Tuning a minibinder against a YqaJ domain protein

The target is a YqaJ viral recombinase domain-containing protein from a marine sediment metagenome, and the starting design is a helical minibinder of 91 residues. All structures and binding effects described here are predicted by computation, not measured.

Target sequence: MSGETKMWDYLRPKLKPYGHFERIESHETSVGTPDVSYCIEGYCNHLELKYTEKERGCVLRPSQSAWFRNRCRAKGQPWLLLHANIRQTRGYCLIPGTNVPGLVHTKDVKEWLHKGIMIWEGKIIIEQLVTFLGTYLMVSREGSDGKEKEESSGLILPSHIKRN

Starting design: SVRKVRLMIAVMRELMRNFSAQGFNNPKKVLELVVKVVDENLEEPDEEKFKKLVREFIEEHADEMPEYAENIEYVLQVFWEEFLKFWEKYQ

Modelled complex:
Amino acid sequence: MSGETKMWDYLRPKLKPYGHFERIESHETSVGTPDVSYCIEGYCNHLELKYTEKERGCVLRPSQSAWFRNRCRAKGQPWLLLHANIRQTRGYCLIPGTNVPGLVHTKDVKEWLHKGIMIWEGKIIIEQLVTFLGTYLMVSREGSDGKEKEESSGLILPSHIKRN
Amino acid sequence: SVRKVRLMIAVMRELMRNFSAQGFNNPKKVLELVVKVVDENLEEPDEEKFKKLVREFIEEHADEMPEYAENIEYVLQVFWEEFLKFWEKYQ
């Protein structure tokens, strides 16, 4: 049983009360389509599952990178959830879709973790995961690229709002 | 419970819609705070207790939430209004 299949077997019953979740198994889907299609409180989206037991075992296929890039350019918000089960790094990392395409260039778990919006050490907190998966967010991509972060933050403070 | 998570999602959606229009960042901390306030106020919401909890959290994490801390009175009001709206709707 693959690590992603074990990961799904663990998550599926915990997610089931909060929405409709389906693992995509059709060969007619585009190469690179994320593993999980879901709908939570009227919001429908996709979630890719990744598992690693090795510090350099995080693999994003080029077709997956392209899928994420295209969905984000269309203003979608796909997600990637990494489960790292490494002696000194055990936990889950939720990575926003805008930060996913560049992961094709690295297998290093630390670089993947750096791109996450949320990290759960040890046990994942399902209520937090479901709340993010059910919420439309446009977050900064790439982390360290100032131009792209500024353009894609989506949070702009009008000057008249400051009262402190 | 399913009702609790439904409330968390609804509140999170409206808070992020509002705060993103204002240029605020850090959805991770907002989610942590939403989970906390829903957990503690699910049965009988109290405005003063609720706002105290939000203020204390934001002040404790002001380094990570500077825009929220700088606009605390606005943030308290938005948090309370959106929470109460959906809490009443899902009762």

The binder rests mainly on its first two helices. Along helix 1, V2 lies against target P17, V5 against target Y18, E127 and V130, I9 against target T131, M12 against target T131 and T135, and M16 against target L137. Binder K4 and R6 form salt bridges with target E127 and E41, respectively, and binder R13 hydrogen-bonds to the backbone of target I40, E41 and G134. Farther along, binder Q22 makes a backbone hydrogen bond with target I156, and binder N25 touches target L155.

On helix 2, P27 meets target I117, K28 meets target M118, and L31 sits against target Q128, T131 and F132. Binder D39 lies near the like charge of target E127. Each design below mutates the template, meaning the best binder so far, and is compared with it.

Design 1. V5R and M12T are evaluated together for their effect on binding, and the prediction is strongly unfavorable. In the template, these helix 1 residues supply nonpolar surface, V5 to target Y18, E127 and V130, and M12 to target T131 and T135. The mutant cannot be placed on the target with confidence, so its contacts are unknown. Arginine plausibly crowds the valine site with a long, charged chain, while threonine lacks methionine's reach. Either could be responsible, and neither is kept.

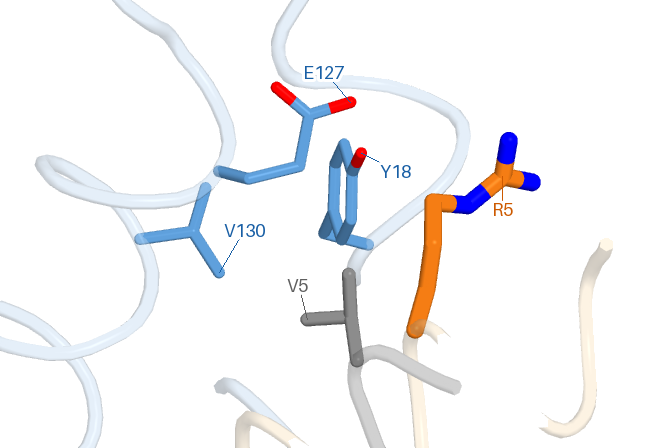
V5R beside target Y18, E127 and V130, with the old side chain in gray, the new one in orange and target residues in blue. The close-ups each come from a single predicted structure, whose polar contacts are dashed; the text goes by what most predictions agree on, which may be fewer bonds.

Design 2. N26Y with E70S is likely neutral for binding, relative to the template. Position 26 lies in a loop and position 70 in helix 4, and neither holds a lasting contact with the target before or after mutation. The pose moves, but the added ring finds no partner. The template is unchanged.

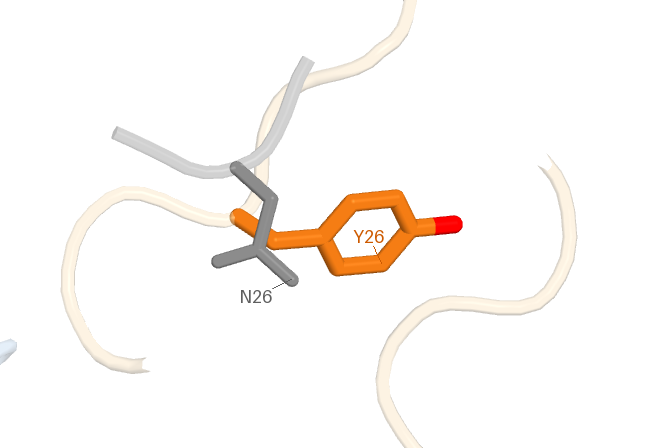
N26Y, with no target residue near enough to draw.

Design 3. The expected effect of F24L with L31M on affinity is negligible. Loop residue F24 only grazes target L155, and leucine gives up that marginal contact. On helix 2, M31 still lies against target T131 and F132 but loses target Q128 as the pose adjusts. A flexible hydrophobic side chain appears to be an adequate substitute for leucine here. With no gain, the template stays.

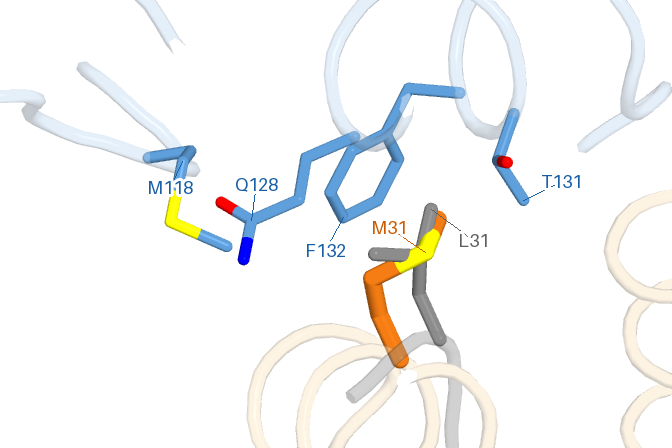
L31M among target M118, Q128, T131 and F132.

Design 4. Following N18Q and Y90F, the binder is predicted to bind more tightly. Neither position 18 in helix 1 nor position 90 in helix 5 contacts the target consistently in either form, so contacts do not explain the gain. The pose shifts, and glutamine suits a helix better than asparagine does, but an indirect benefit is only a possibility. Both mutations enter the template.

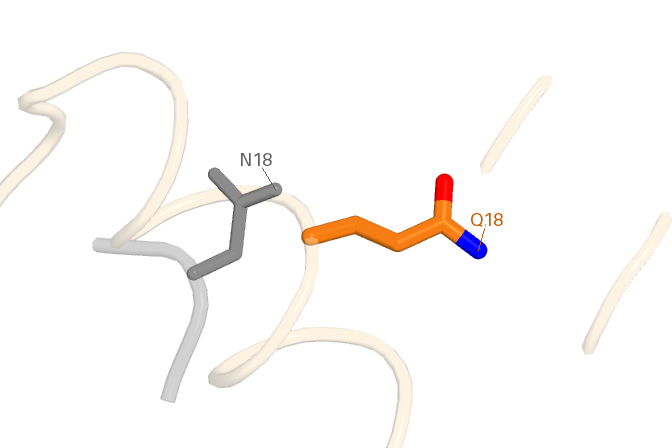
N18Q, with no target residue within drawing range.

Design 5. I9W and F24L are assessed as a pair, and the computed verdict is strongly unfavorable. No reliable pose emerges. In the template, I9 on helix 1 rests on target T131, whereas F24 has no stable contact. Since F24L was part of a neutral pair in design 3, suspicion falls on tryptophan, whose large, rigid rings may not fit between the binder helix and the target. Both mutations are discarded.

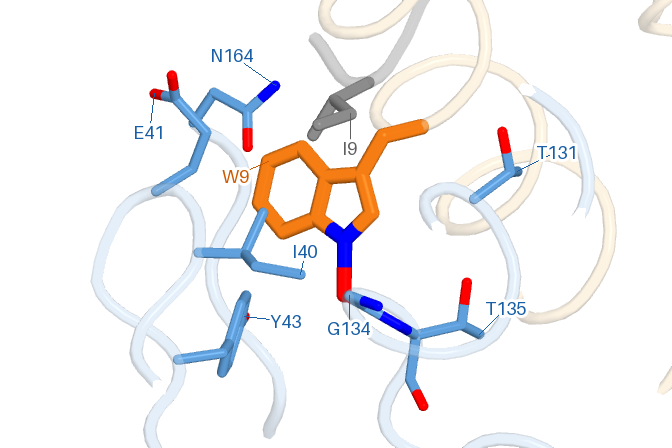
I9W with nearby target residues, including I40, E41, Y43, T131, G134 and T135.

Design 6. Q22K with L31R is predicted to be highly detrimental relative to the template. Position 22, at the end of helix 1, now has no persistent contact with either side chain. R31 retains target Q128 and F132 but loses target T131. In the shifted pose, binder K4 loses its salt bridge to target E127, and binder V5 leaves target V130. New contacts from binder N25 to the backbone of target M138, and from binder Y74 to target I161, do not compensate. A charge beside the target's phenylalanine ring is a plausible cause. The template stands.

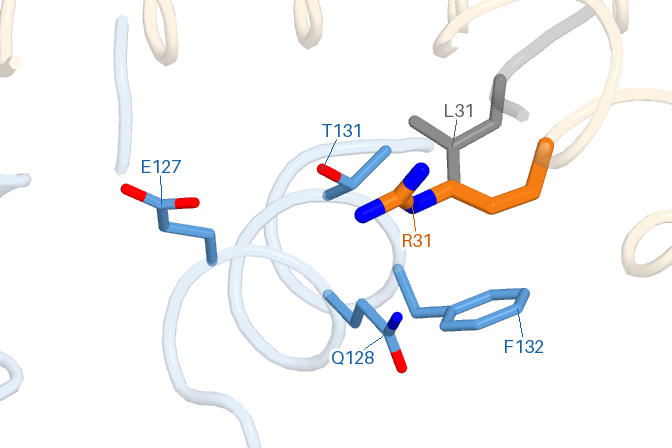
L31R, as paired with Q22K, beside target E127, Q128, T131 and F132.

Design 7. For Q22E with L31R, the predicted effect on affinity is a large loss. E22 stays clear of the target, while R31 lies against target Q128 and F132 and hydrogen-bonds to target T131. The pose moves, bringing binder M8 onto target T131 and binder Y74 onto target L157 and P158. However, the K4 salt bridge breaks again, and binder M12 leaves target T131. Opposite charges at position 22 give the same outcome, which implicates the shared arginine, though it is never tested alone. A new hydrogen bond need not repay the loss of hydrophobic fit, and the pair is dropped.

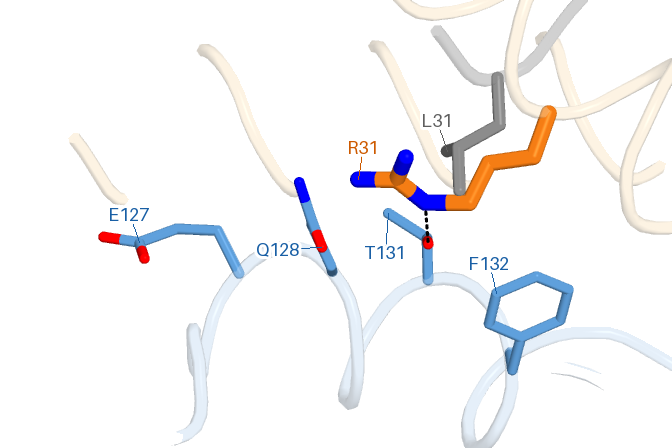
L31R, as paired with Q22E, beside target E127, Q128, T131 and F132.

Design 8. Following S20D, the binder is expected to bind about as tightly as the template. This helix 1 serine just brushes target L157, whereas aspartate settles against target M138 in a shifted pose. Meanwhile, binder M16 loses target L137. The gain and loss may cancel, and serine is retained.

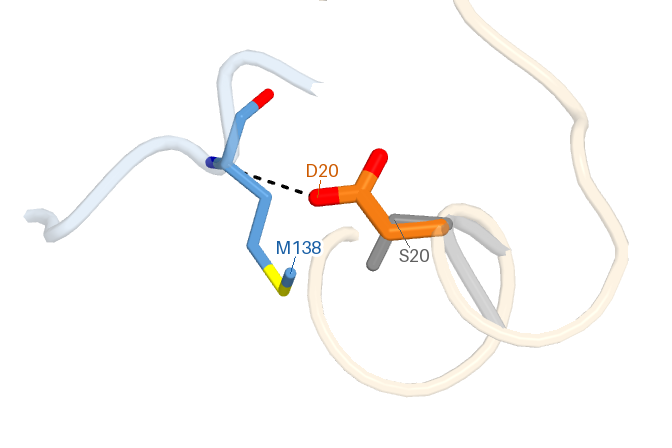
S20D near target M138, with the old binder laid onto the new pose.

Design 9. K4T and I9Y are evaluated jointly, and the prediction is strongly unfavorable. Threonine cannot replace the salt bridge from K4 to target E127, and tyrosine lies against target E41 and G134 instead of T131. The binder repositions, with R17 and Q18 picking up contacts along the target loop from S153 to L155. Together with design 5, this suggests that position 9 has little room for an aromatic ring, although the missing salt bridge may also contribute. Neither mutation is adopted.

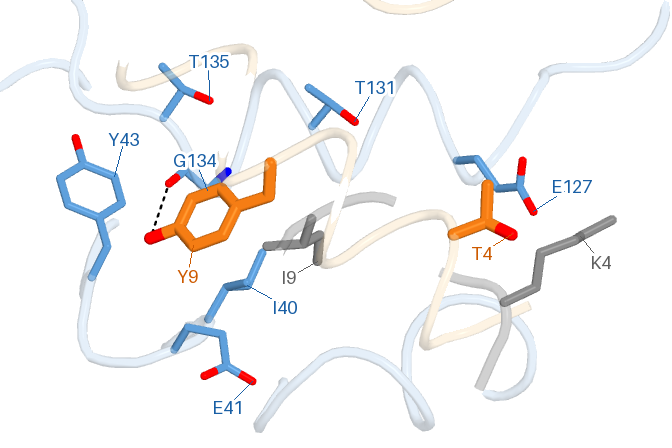
I9Y and K4T with target residues including E41, Y43, E127, T131 and G134.

Design 10. S1G with F24M is likely neutral for binding. Serine and glycine at the binder's N-terminus both only skim target Y18 and E127, and loop position 24 remains unengaged. The interface seems to ask little of either side chain, and the template carries on unaltered.

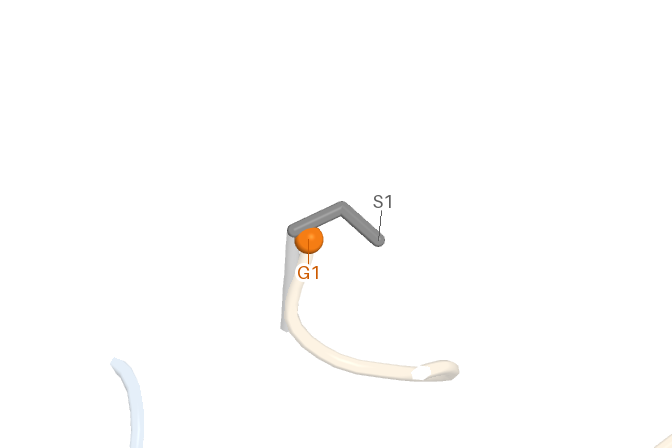
S1G, with no target residue close enough to show.

Design 11. The computed effect of G23L with V35E on affinity is beneficial. On helix 2, V35 scarcely reaches target Q128, but the longer glutamate lies against it and forms a hydrogen bond. A carboxylate is a good acceptor for a glutamine amide. In the loop, L23 gives up glycine's faint contact with target P158. As the pose shifts, the backbone of binder S1 bonds to target E127, binder M8 takes over from I9 on target T131, and binder D39 is no longer near target E127. The glutamate offers the most direct explanation, but the pair shares the credit, and both join the template.

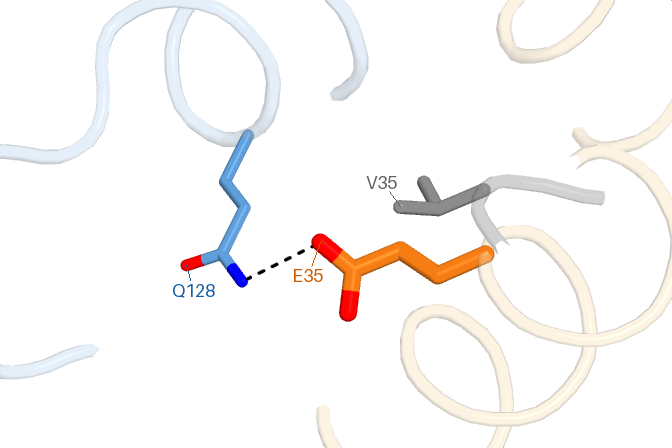
V35E next to target Q128.

Design 12. Following L31Y and Y68E, the binder is predicted to bind less tightly. Y31 keeps target Q128, T131 and F132 but loses target M118, which L31 reaches in the current template. On helix 4, Y68 rests on target L155, a nonpolar partner that glutamate hardly touches. Binder I9 gains target T131 and G134, but binder M12 leaves target T131, and the K4 salt bridge and E35 hydrogen bond disappear. Extra bulk at 31 or lost packing at 68 could be the cause. Both original residues stay.

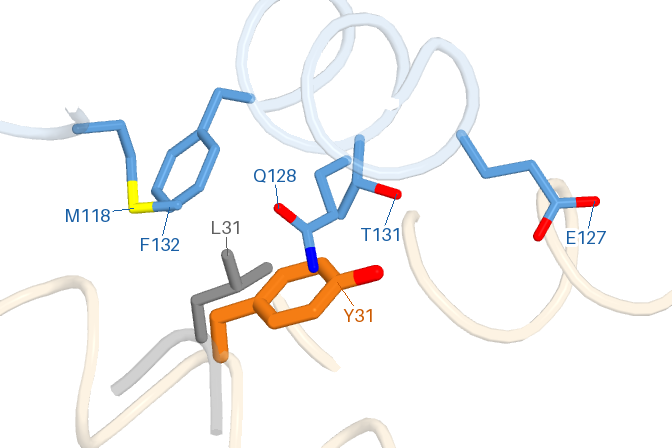
L31Y among target M118, E127, Q128, T131 and F132.

Design 13. E35K is evaluated on its own, and the prediction is unfavorable. Lysine keeps neither the hydrogen bond nor the packing with target Q128. Binder M8 also loses target T131, while binder A21 gains target V139. This single mutation supports the inference that the link from glutamate to target Q128 is useful, and E35 remains.

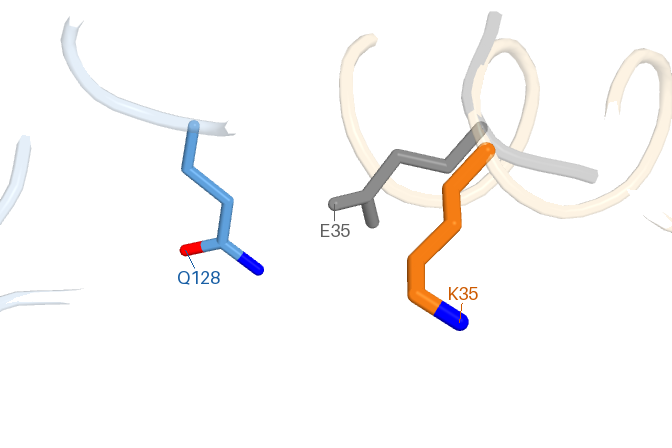
E35K next to target Q128.

Design 14. S1R with R17N is likely detrimental to binding. R1 only grazes target Y18 and E127, without the backbone hydrogen bond that S1 makes to the latter. On helix 1, N17 loses arginine's slight contact with target G154. The pose changes, separating binder V2 from target P17 and binder M8 from target T131, and breaking the K4 salt bridge. The start of helix 1 appears to be unseated, though either mutation could be responsible. The template is kept.

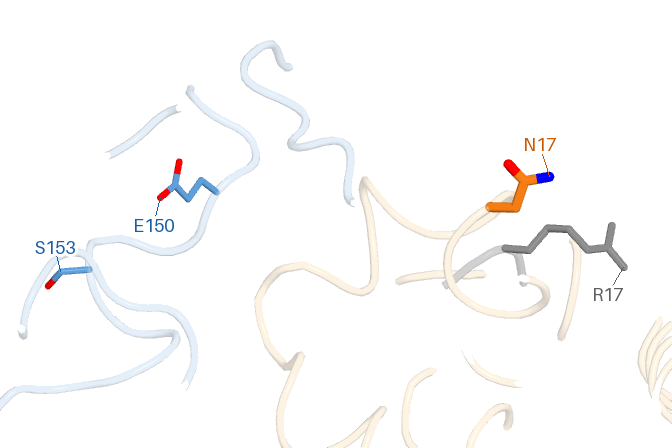
R17N near target E150 and S153.

Design 15. The predicted effect of E14Y on affinity is beneficial. Neither glutamate nor tyrosine at this helix 1 position makes a sustained target contact. The pose shifts, and binder P27 gains nonpolar packing against target L137. The mutation is isolated, so it earns the credit, but its action seems indirect and the contacts leave the mechanism unclear. Y14 enters the template.

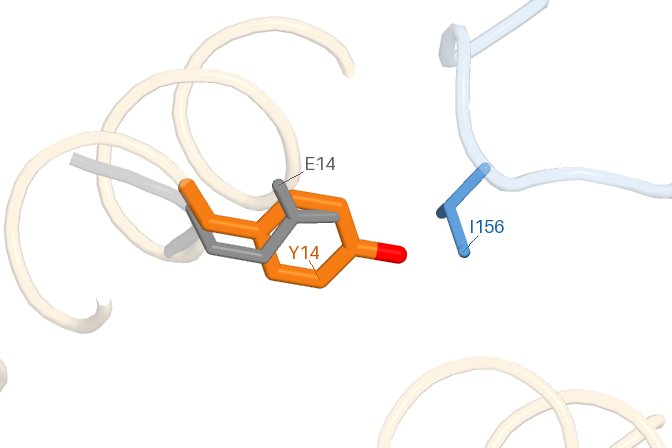
E14Y near target I156.

Design 16. Following M16L and L23Y, the binder is expected to bind about as well as the template. On helix 1, leucine preserves methionine's contact with target L137, consistent with a site that accepts either hydrophobic chain. In the loop, Y23 reaches target R141, where leucine had no partner. That added contact brings no net gain for the pair, which is not retained.

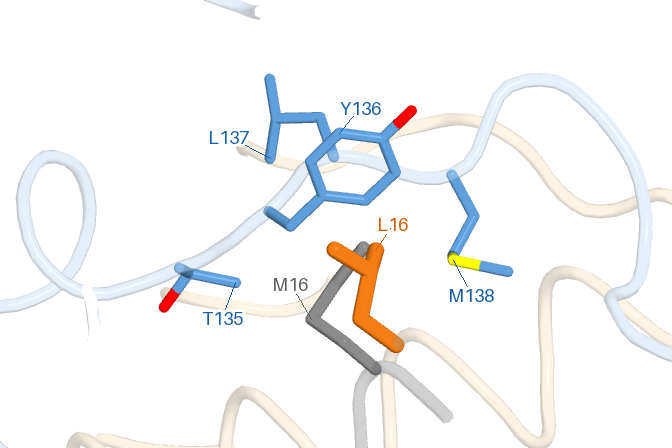
M16L beside target T135, Y136, L137 and M138.

Design 17. R17K and Q22M are assessed together, and the computed result is neutral. Position 17 on helix 1 keeps its positive charge and has no regular target contact in either form. M22 rests on target L157, whereas Q22 only brushes target G154. This reasonable hydrophobic pairing at the rim yields no clear advantage, and the template is unchanged.

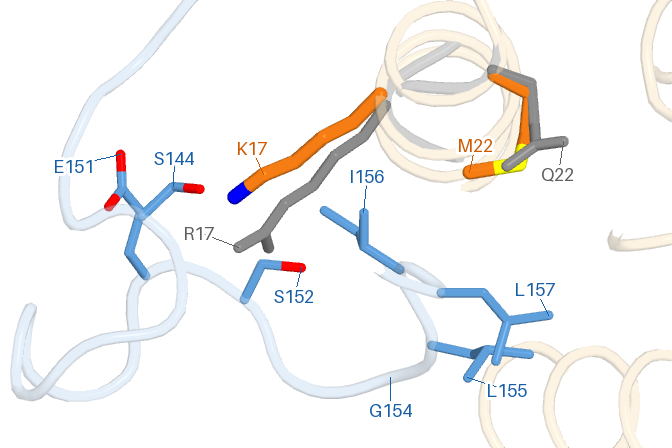
R17K and Q22M along the target loop that includes E151, S152, G154, L155, I156 and L157.

The best binder overall is design 15, which carries E14Y, N18Q, G23L, V35E and Y90F. It has a confidently modelled interface and is predicted to bind far better than the starting design.

Final design: SVRKVRLMIAVMRYLMRQFSAQLFNNPKKVLELVEKVVDENLEEPDEEKFKKLVREFIEEHADEMPEYAENIEYVLQVFWEEFLKFWEKFQ

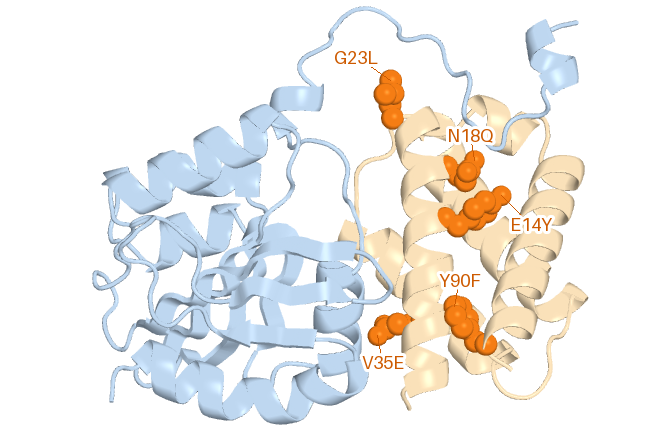
The whole final complex, with the target in pale blue, the binder in pale orange and side chains that differ from the start as orange spheres.

For this target, the predictions favor a binder whose first two helices cover the target helix running from E127 to G134, along with the adjoining loop. Helix 1 presents compact valines at 2 and 5 to target P17, Y18 and V130, methionine at 12 to target T131, F132 and T135, and methionine or leucine at 16 to target L137. The favored designs also keep K4 and R6 opposite target E127 and E41, and R13 bonded to the target backbone, although R6 and R13 are never varied.

On helix 2, the predictions favor leucine or methionine at 31 against target T131 and F132, and glutamate over lysine at 35 for target Q128. Binder P27 and K28 add packing on target L137 and M118. In the final model, binder Q18, Y68, N71, Y74 and V78 also meet the target stretch from L155 to I161.

The mutations to avoid, on evidence that comes mostly from pairs, are aromatic rings at binder position 9, arginine or tyrosine at 31, polar replacements at 5 and 12, and changes that break the K4 salt bridge. Extra contacts at the rim bring little predicted benefit, whereas mutations with no direct contact can help, perhaps by changing how the binder sits.